# Minibinder variants against a BON domain-containing protein

A glycine lay in the helix at the binding site of the target, a BON domain-containing protein from Neisseriales. Lacking a side chain, it left room among larger neighbours, next to a strand with exposed backbone. The structures and binding effects described here, however plausible, were computed and not measured.

Target sequence: MNRVVNRATLLISLVAPLWLAACSSASAPQAAAAPKTAVAVDPDVALAATVKAALDADPALAPLNLKVSSKKGDIKIEGTMSDDQQMLKAGLIAQDVPGVKNVTNDMQFK

Starting 65-residue minibinder: SRLLYDMYNKVREGQGASRAERLALLEELRRRFPGLSPEMFRRFRRMVLGGPTNRDFYRFARDAA

The predicted pose of the binder on its target:
């Protein structure tokens, strides 16, 4: 009795979800289908954000709050440093990010 | 240390310069950076004279450290 009732319920449920899923998919509010306000993120903005995240992931560089910008894959890093090893590390990290063509380091000594 | 920063700035000065300006810059490089080995100085000079991208500098600096 217990095992048979569970199997019968399962069969009825399978048919209903299939119909509901199809209807839900068709009636889904595709407001996201007009993602023009999400504006396909400017490739330069996306690349700069990726490089920024990579720099912030490094414990030695994260406190510096480095500013990153990109123009057609040419990355610029700005901020302050206390040691030129920070400049080197930032350059090595940034140049390894996919899509980066060149890294201009404008970091200054504090 | 400021050594890598000063070297990097010289590489950048060369990247926008004419050939004549680059040659004039070379006259100062030995005086400005006397602690470089002959091999490291030769690599540095090549970058100042119009080496490829800044990628070469970061790799050079890693090898020099």
């Amino acid at each position: 009795m217990n095992r048979v009732v569970n199997r019968a319920t399962l069969l009825i449920s399978l048919v209903a979800p299939l119909w509901l899923a199809a209807c839900s998919s068709a009636s889904a509010p595709q407001a996201a289908a007009a993602p023009k306000t999400a504006v396909a993120v400017d490739p330069d903005v996306a690349l700069a954000a990726t490089v920024k995240a990579a720099l912030d992931a490094d414990p030695a560089l994260a406190p510096l709050n480095l500013k990153v910008s990109s123009k057609k894959g040419d990355i610029k890093i700005e901020g302050t440093m206390s040691d030129d090893q920070q400049m080197l590390k930032a350059g090595l990290i940034a140049q390894d990010v996919p899509g980066v063509k060149n890294v201009t380091n404008d970091m200054q000594f504090k | 240390s400021r050594l890598l920063y000063d070297m990097y700035n010289k590489v950048r000065e060369g990247q926008g310069a004419s050939r004549a300006e680059r040659l004039a810059l070379l006259e100062e490089l030995r005086r400005r950076f006397p602690g470089l080995s002959p091999e490291m100085f030769r690599r540095f000079r090549r970058m100042v004279l119009g080496g490829p991208t800044n990628r070469d500098f970061y790799r050079f600096a890693r090898d020099a450290a």

That glycine, target G91, lay under Y58 of binder helix 4, a helix that also covered target L88, L92 and Q95. Binder helix 1 met target D84, M87 and the stretch from N105 to F109. Each design was compared with its parent, the best design up to that point.

## Design 1: A65Q

Following A65Q, predicted binding to the target was sharply reduced. Binder A65, the last residue of the chain, had no lasting contact with the target, and the glutamine variant could not be placed reliably. The contacts did not explain the loss, and the starting design remained the parent.

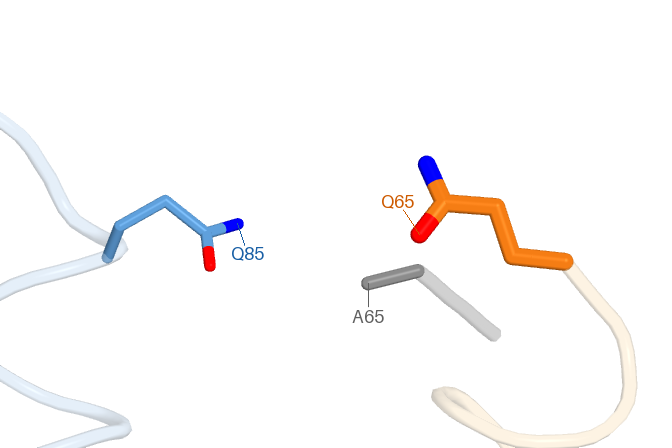
A65Q overlaid on the parent's pose, with the old side chain in gray, the new one in orange and target Q85 in blue. The close-ups each come from a single predicted structure, whose polar contacts are dashed; the text follows the consensus of the predictions, so the two can differ.

## Design 2: L36I

When the binder took on L36I, the computed result was a large loss of binding. Binder L36 sat in a loop and did not engage the target, and the variant had no dependable binding mode. Isoleucine branches closer to the backbone than leucine, so it may have disturbed the binder's own packing.

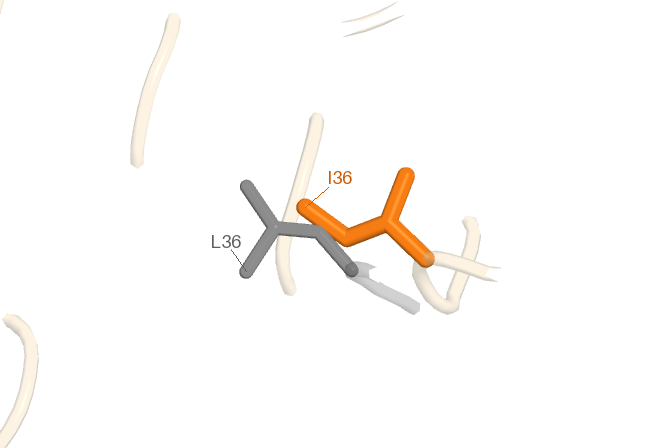
L36I overlaid on the parent's pose, with no target residue near enough to show.

## Design 3: Y58M

According to the prediction, the Y58M variant bound far worse than the parent. Binder Y58 had rested against target L88, G91, L92, Q95 and V103 while hydrogen bonding to the V103 backbone. With methionine, the pose was uncertain. A flexible chain probably could not replace a flat ring over the glycine, and it had no hydroxyl to offer the strand.

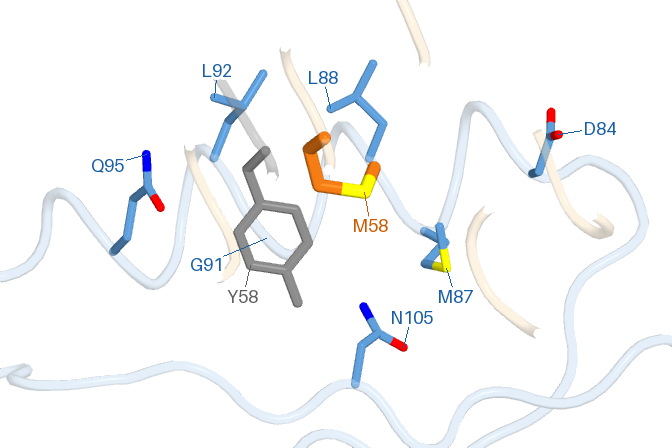
Y58M superimposed on the parent's pose, among target residues including L88, G91, L92 and Q95.

## Design 4: Y5F

After Y5F, modelled binding fell steeply. In helix 1, binder Y5 had lain against target M81 and F109 and formed a hydrogen bond with Q108. Phenylalanine keeps the ring and lacks only the hydroxyl, which suggested that the polar link to Q108 mattered, although the variant gave no trustworthy complex in which to check this.

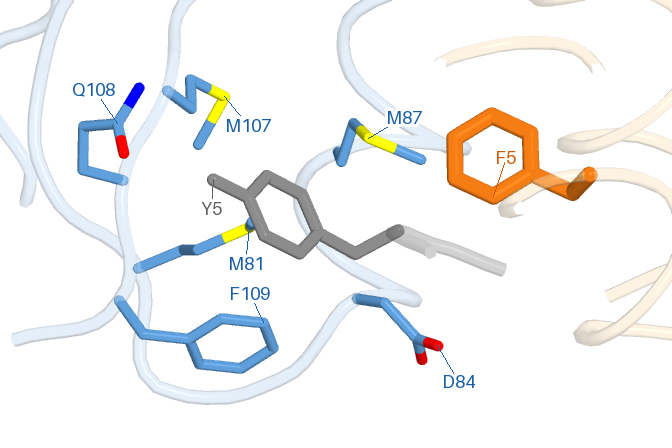
Y5F laid over the parent's pose, with target residues including M81, Q108 and F109.

## Design 5: Y58L

Giving the binder Y58L resulted in a large predicted loss of binding. No reliable pose emerged. Leucine is hydrophobic, but it is shorter than tyrosine, and its side chain cannot hydrogen bond to the backbone of target V103. Together with methionine, it implied that hydrophobic bulk alone was not enough over target G91.

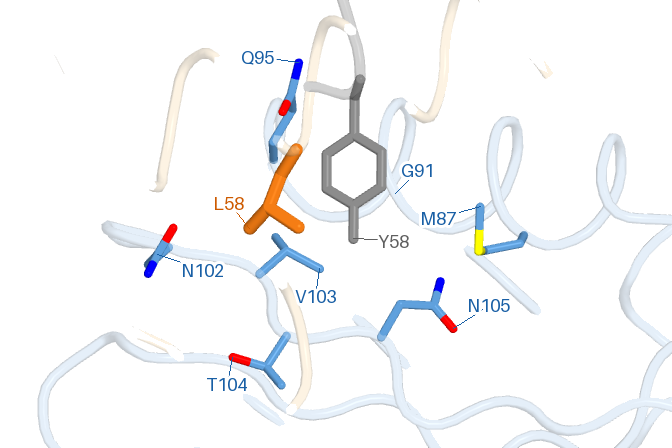
Y58L overlaid on the parent's pose, near target residues including M87, G91, Q95 and V103.

## Design 6: R62V

The R62V variant was predicted to bind worse than the parent. Binder R62, in helix 4, had leaned on target L92, whereas the valine variant's placement was doubtful. Arginine's long aliphatic stem can cover a leucine. Valine may have been too short to do so, and it is also less suited to a helix.

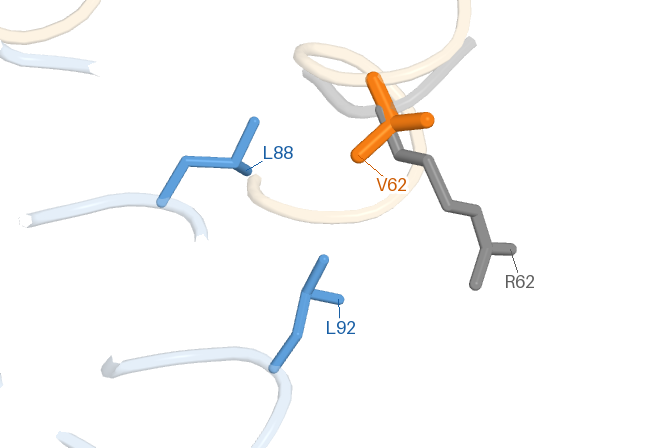
R62V shown with target L88 and L92.

## Design 7: R2Y

Following R2Y, computed binding was greatly weakened. Binder R2, near the start of helix 1, had packed against target F109. Although an aromatic ring can pair well with phenylalanine, the variant found no convincing arrangement on the target. The flexible arginine perhaps fitted this edge of the site in a way that a rigid ring could not.

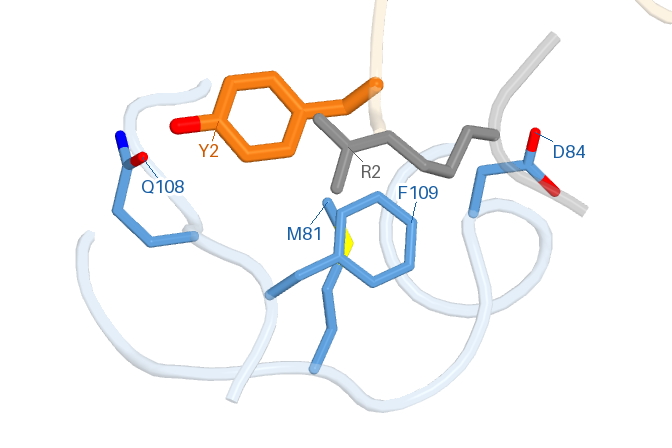
R2Y superimposed on the parent's pose, with target M81, D84, Q108 and F109.

## Design 8: A61S

With A61S in the binder, the predicted result was a severe loss of binding. The methyl group of binder A61, in helix 4, had sat against target L88, and the serine variant's position was unresolved. Serine is nearly as small, so a likely cost was placing a hydroxyl against a nonpolar surface, possibly along with a less stable helix.

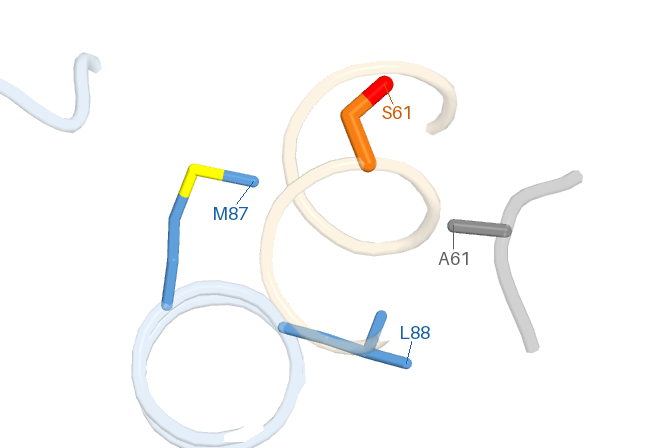
A61S laid over the parent's pose, beside target M87 and L88.

## Design 9: Y8N

According to the prediction, the Y8N variant bound less well than the parent. From helix 1, binder Y8 had contacted target M87 and N105 and hydrogen bonded to the N105 backbone. The variant could not be positioned with confidence. Asparagine can form hydrogen bonds, but it probably lacked both the reach to the strand and the surface to cover the methionine.

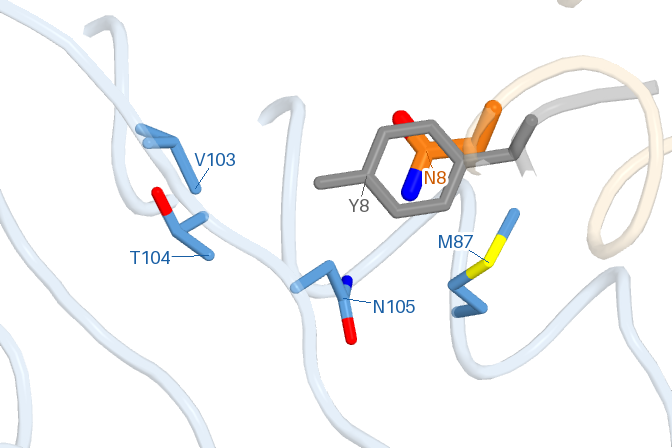
Y8N shown with target M87, V103, T104 and N105.

## Design 10: A65S

After A65S, predicted binding dropped far below that of the parent. The binder's terminal alanine had no persistent target contact to lose, and the serine variant yielded no reliable complex. Both polar replacements had now fared badly on this parent, for no reason visible in the contacts.

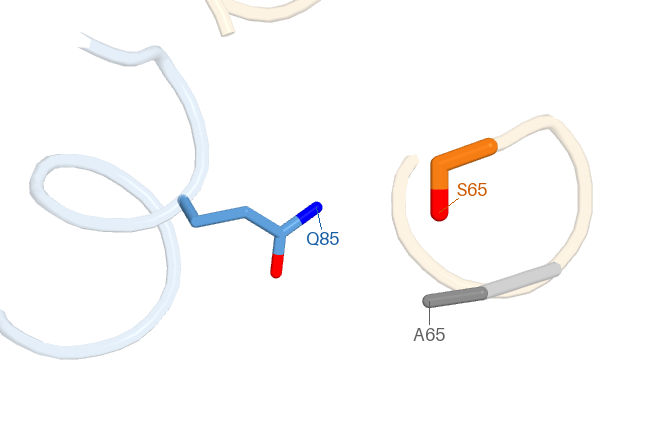
A65S overlaid on the parent's pose, near target Q85.

## Design 11: L3K

When the binder took on L3K, the modelled result was much weaker binding. Binder L3 had hydrogen bonded to target D84 through its backbone, which lysine could in principle also do, while adding a complementary charge. Yet the variant's pose was uncertain. The leucine side chain may have helped to hold the start of helix 1 in place.

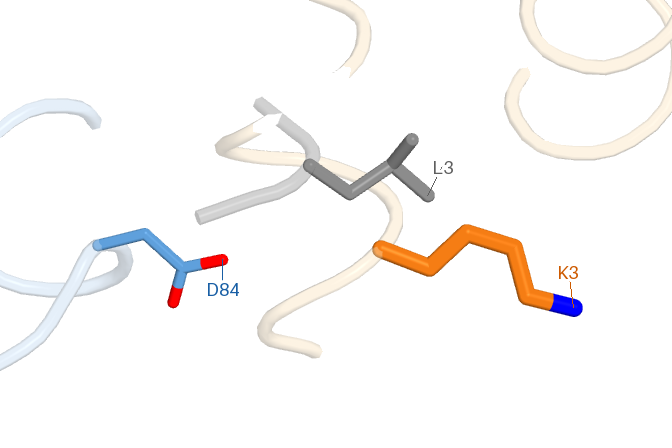
L3K shown with target D84.

## Design 12: R2E

The R2E variant was computed to bind far worse than the parent. Binder R2 had lain against target F109, and the variant had no settled placement. Repulsion from nearby target D84 was possible, but neutral tyrosine had also done badly here, so the loss of arginine's reach or positive charge was the simpler inference. The starting design was still the parent.

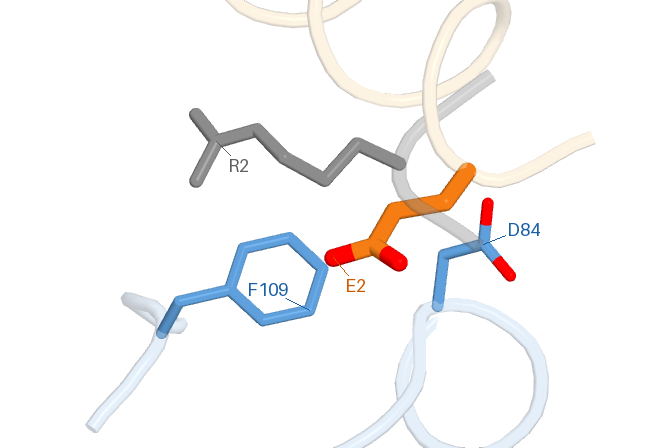
R2E superimposed on the parent's pose, with target D84 and F109.

## Design 13: R32E

Following R32E, predicted binding to the target was enhanced. Binder position 32 lay in helix 2, where neither arginine nor glutamate kept contact with the target, so the interface offered no direct explanation. In this arginine-rich binder, the charge reversal may have eased internal repulsion. R32E was carried forward in the new parent.

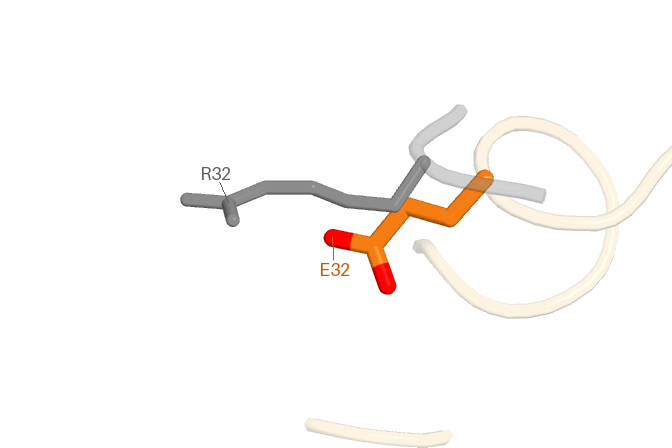
R32E in close-up, with no target residue near enough to show.

## Design 14: F33H

Adding F33H to the binder resulted in a large predicted improvement in binding. Neither residue at this loop position engaged the target, but contacts appeared elsewhere. The backbone of binder Y5 hydrogen bonded to target D84, binder N54 gained a side-chain hydrogen bond to target N102, and binder F57 settled against target M87. The more polar histidine may have altered the loop so that helices 1 and 4 seated better. The parent now carried R32E and F33H.

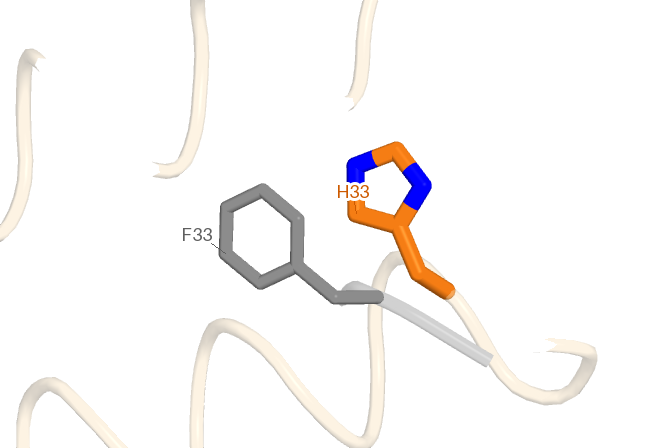
F33H with the previous binder laid onto the new pose and no target residue close enough to draw.

## Design 15: A65Q

According to the prediction, the A65Q variant bound better than the parent. Where alanine had made no lasting contact, binder Q65 hydrogen bonded to target Q85 and packed against L88. Glutamine plausibly suited this spot by offering an amide to the former and methylene groups to the latter.

The same mutation had been very costly in the starting design, so its value apparently depended on R32E, F33H or both. It joined them in the parent.

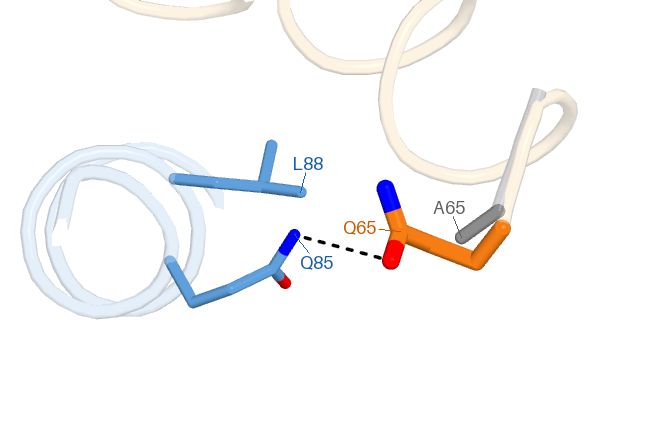
A65Q shown with target Q85 and L88.

## Design 16: Y58Q

Following Y58Q, modelled binding was greatly reduced. In this parent, binder Y58 had covered target G91, L92, Q95 and V103 and hydrogen bonded to the V103 backbone. The variant could not be placed dependably and was not kept. A polar side chain had now fared poorly here, as the hydrophobic ones had, suggesting that the site favored tyrosine's combination of ring, length and hydroxyl.

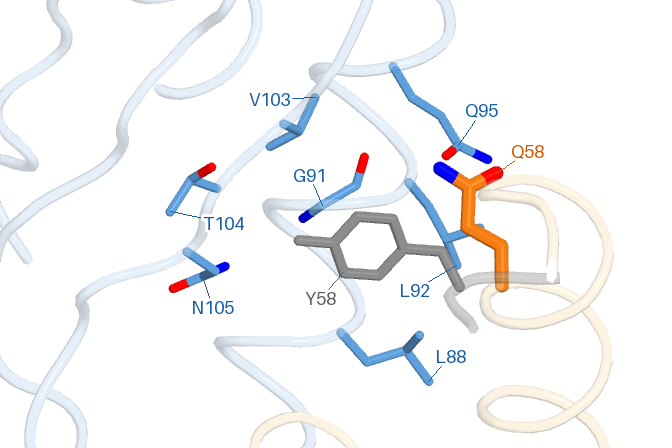
Y58Q overlaid on the parent's pose, among target residues including G91, L92, Q95 and V103.

## The resulting design

The best design overall was design 15, which combined R32E, F33H and A65Q. It was predicted to bind far better than the starting design, and its interface was modelled with confidence.

Final sequence: SRLLYDMYNKVREGQGASRAERLALLEELRREHPGLSPEMFRRFRRMVLGGPTNRDFYRFARDAQ

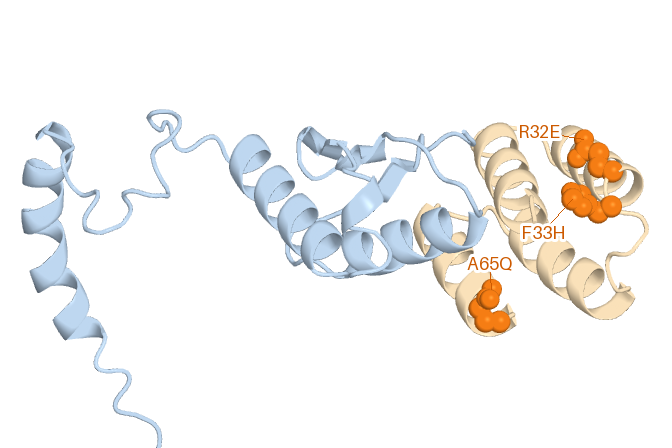
The whole final complex, with the target in pale blue, the binder in pale orange and the side chains changed by R32E, F33H and A65Q as orange spheres.

## What the target wanted from a binder

On binder helix 4, the predictions favored tyrosine at 58, lying over target G91 and reaching the V103 backbone. They also favored a small nonpolar residue at 61 against target L88 and a long side chain at 62 against L92. Binder N54 and R55 supplied hydrogen bonds to the target backbone, and F57 covered target M87, though none of these was varied.

On helix 1, the preference was for arginine at 2 against target F109, leucine at 3, and tyrosines at 5 and 8 that paired packing with hydrogen bonds to target Q108 and N105, respectively. The backbone of binder residues 3 to 5 engaged target D84, and binder R12, also untested, formed a salt bridge with target D106.

Away from the interface, the predictions favored glutamate at binder position 32, histidine at 33 and leucine at 36. With those present, glutamine at 65 extended the interface to target Q85.

The predictions argued against replacing the interface tyrosines, putting serine at 61, shortening 62 to valine, or making the terminal residue polar in the starting background. They also warned against treating positions without target contacts as free to change, since these produced both large losses and the largest gain in predicted binding.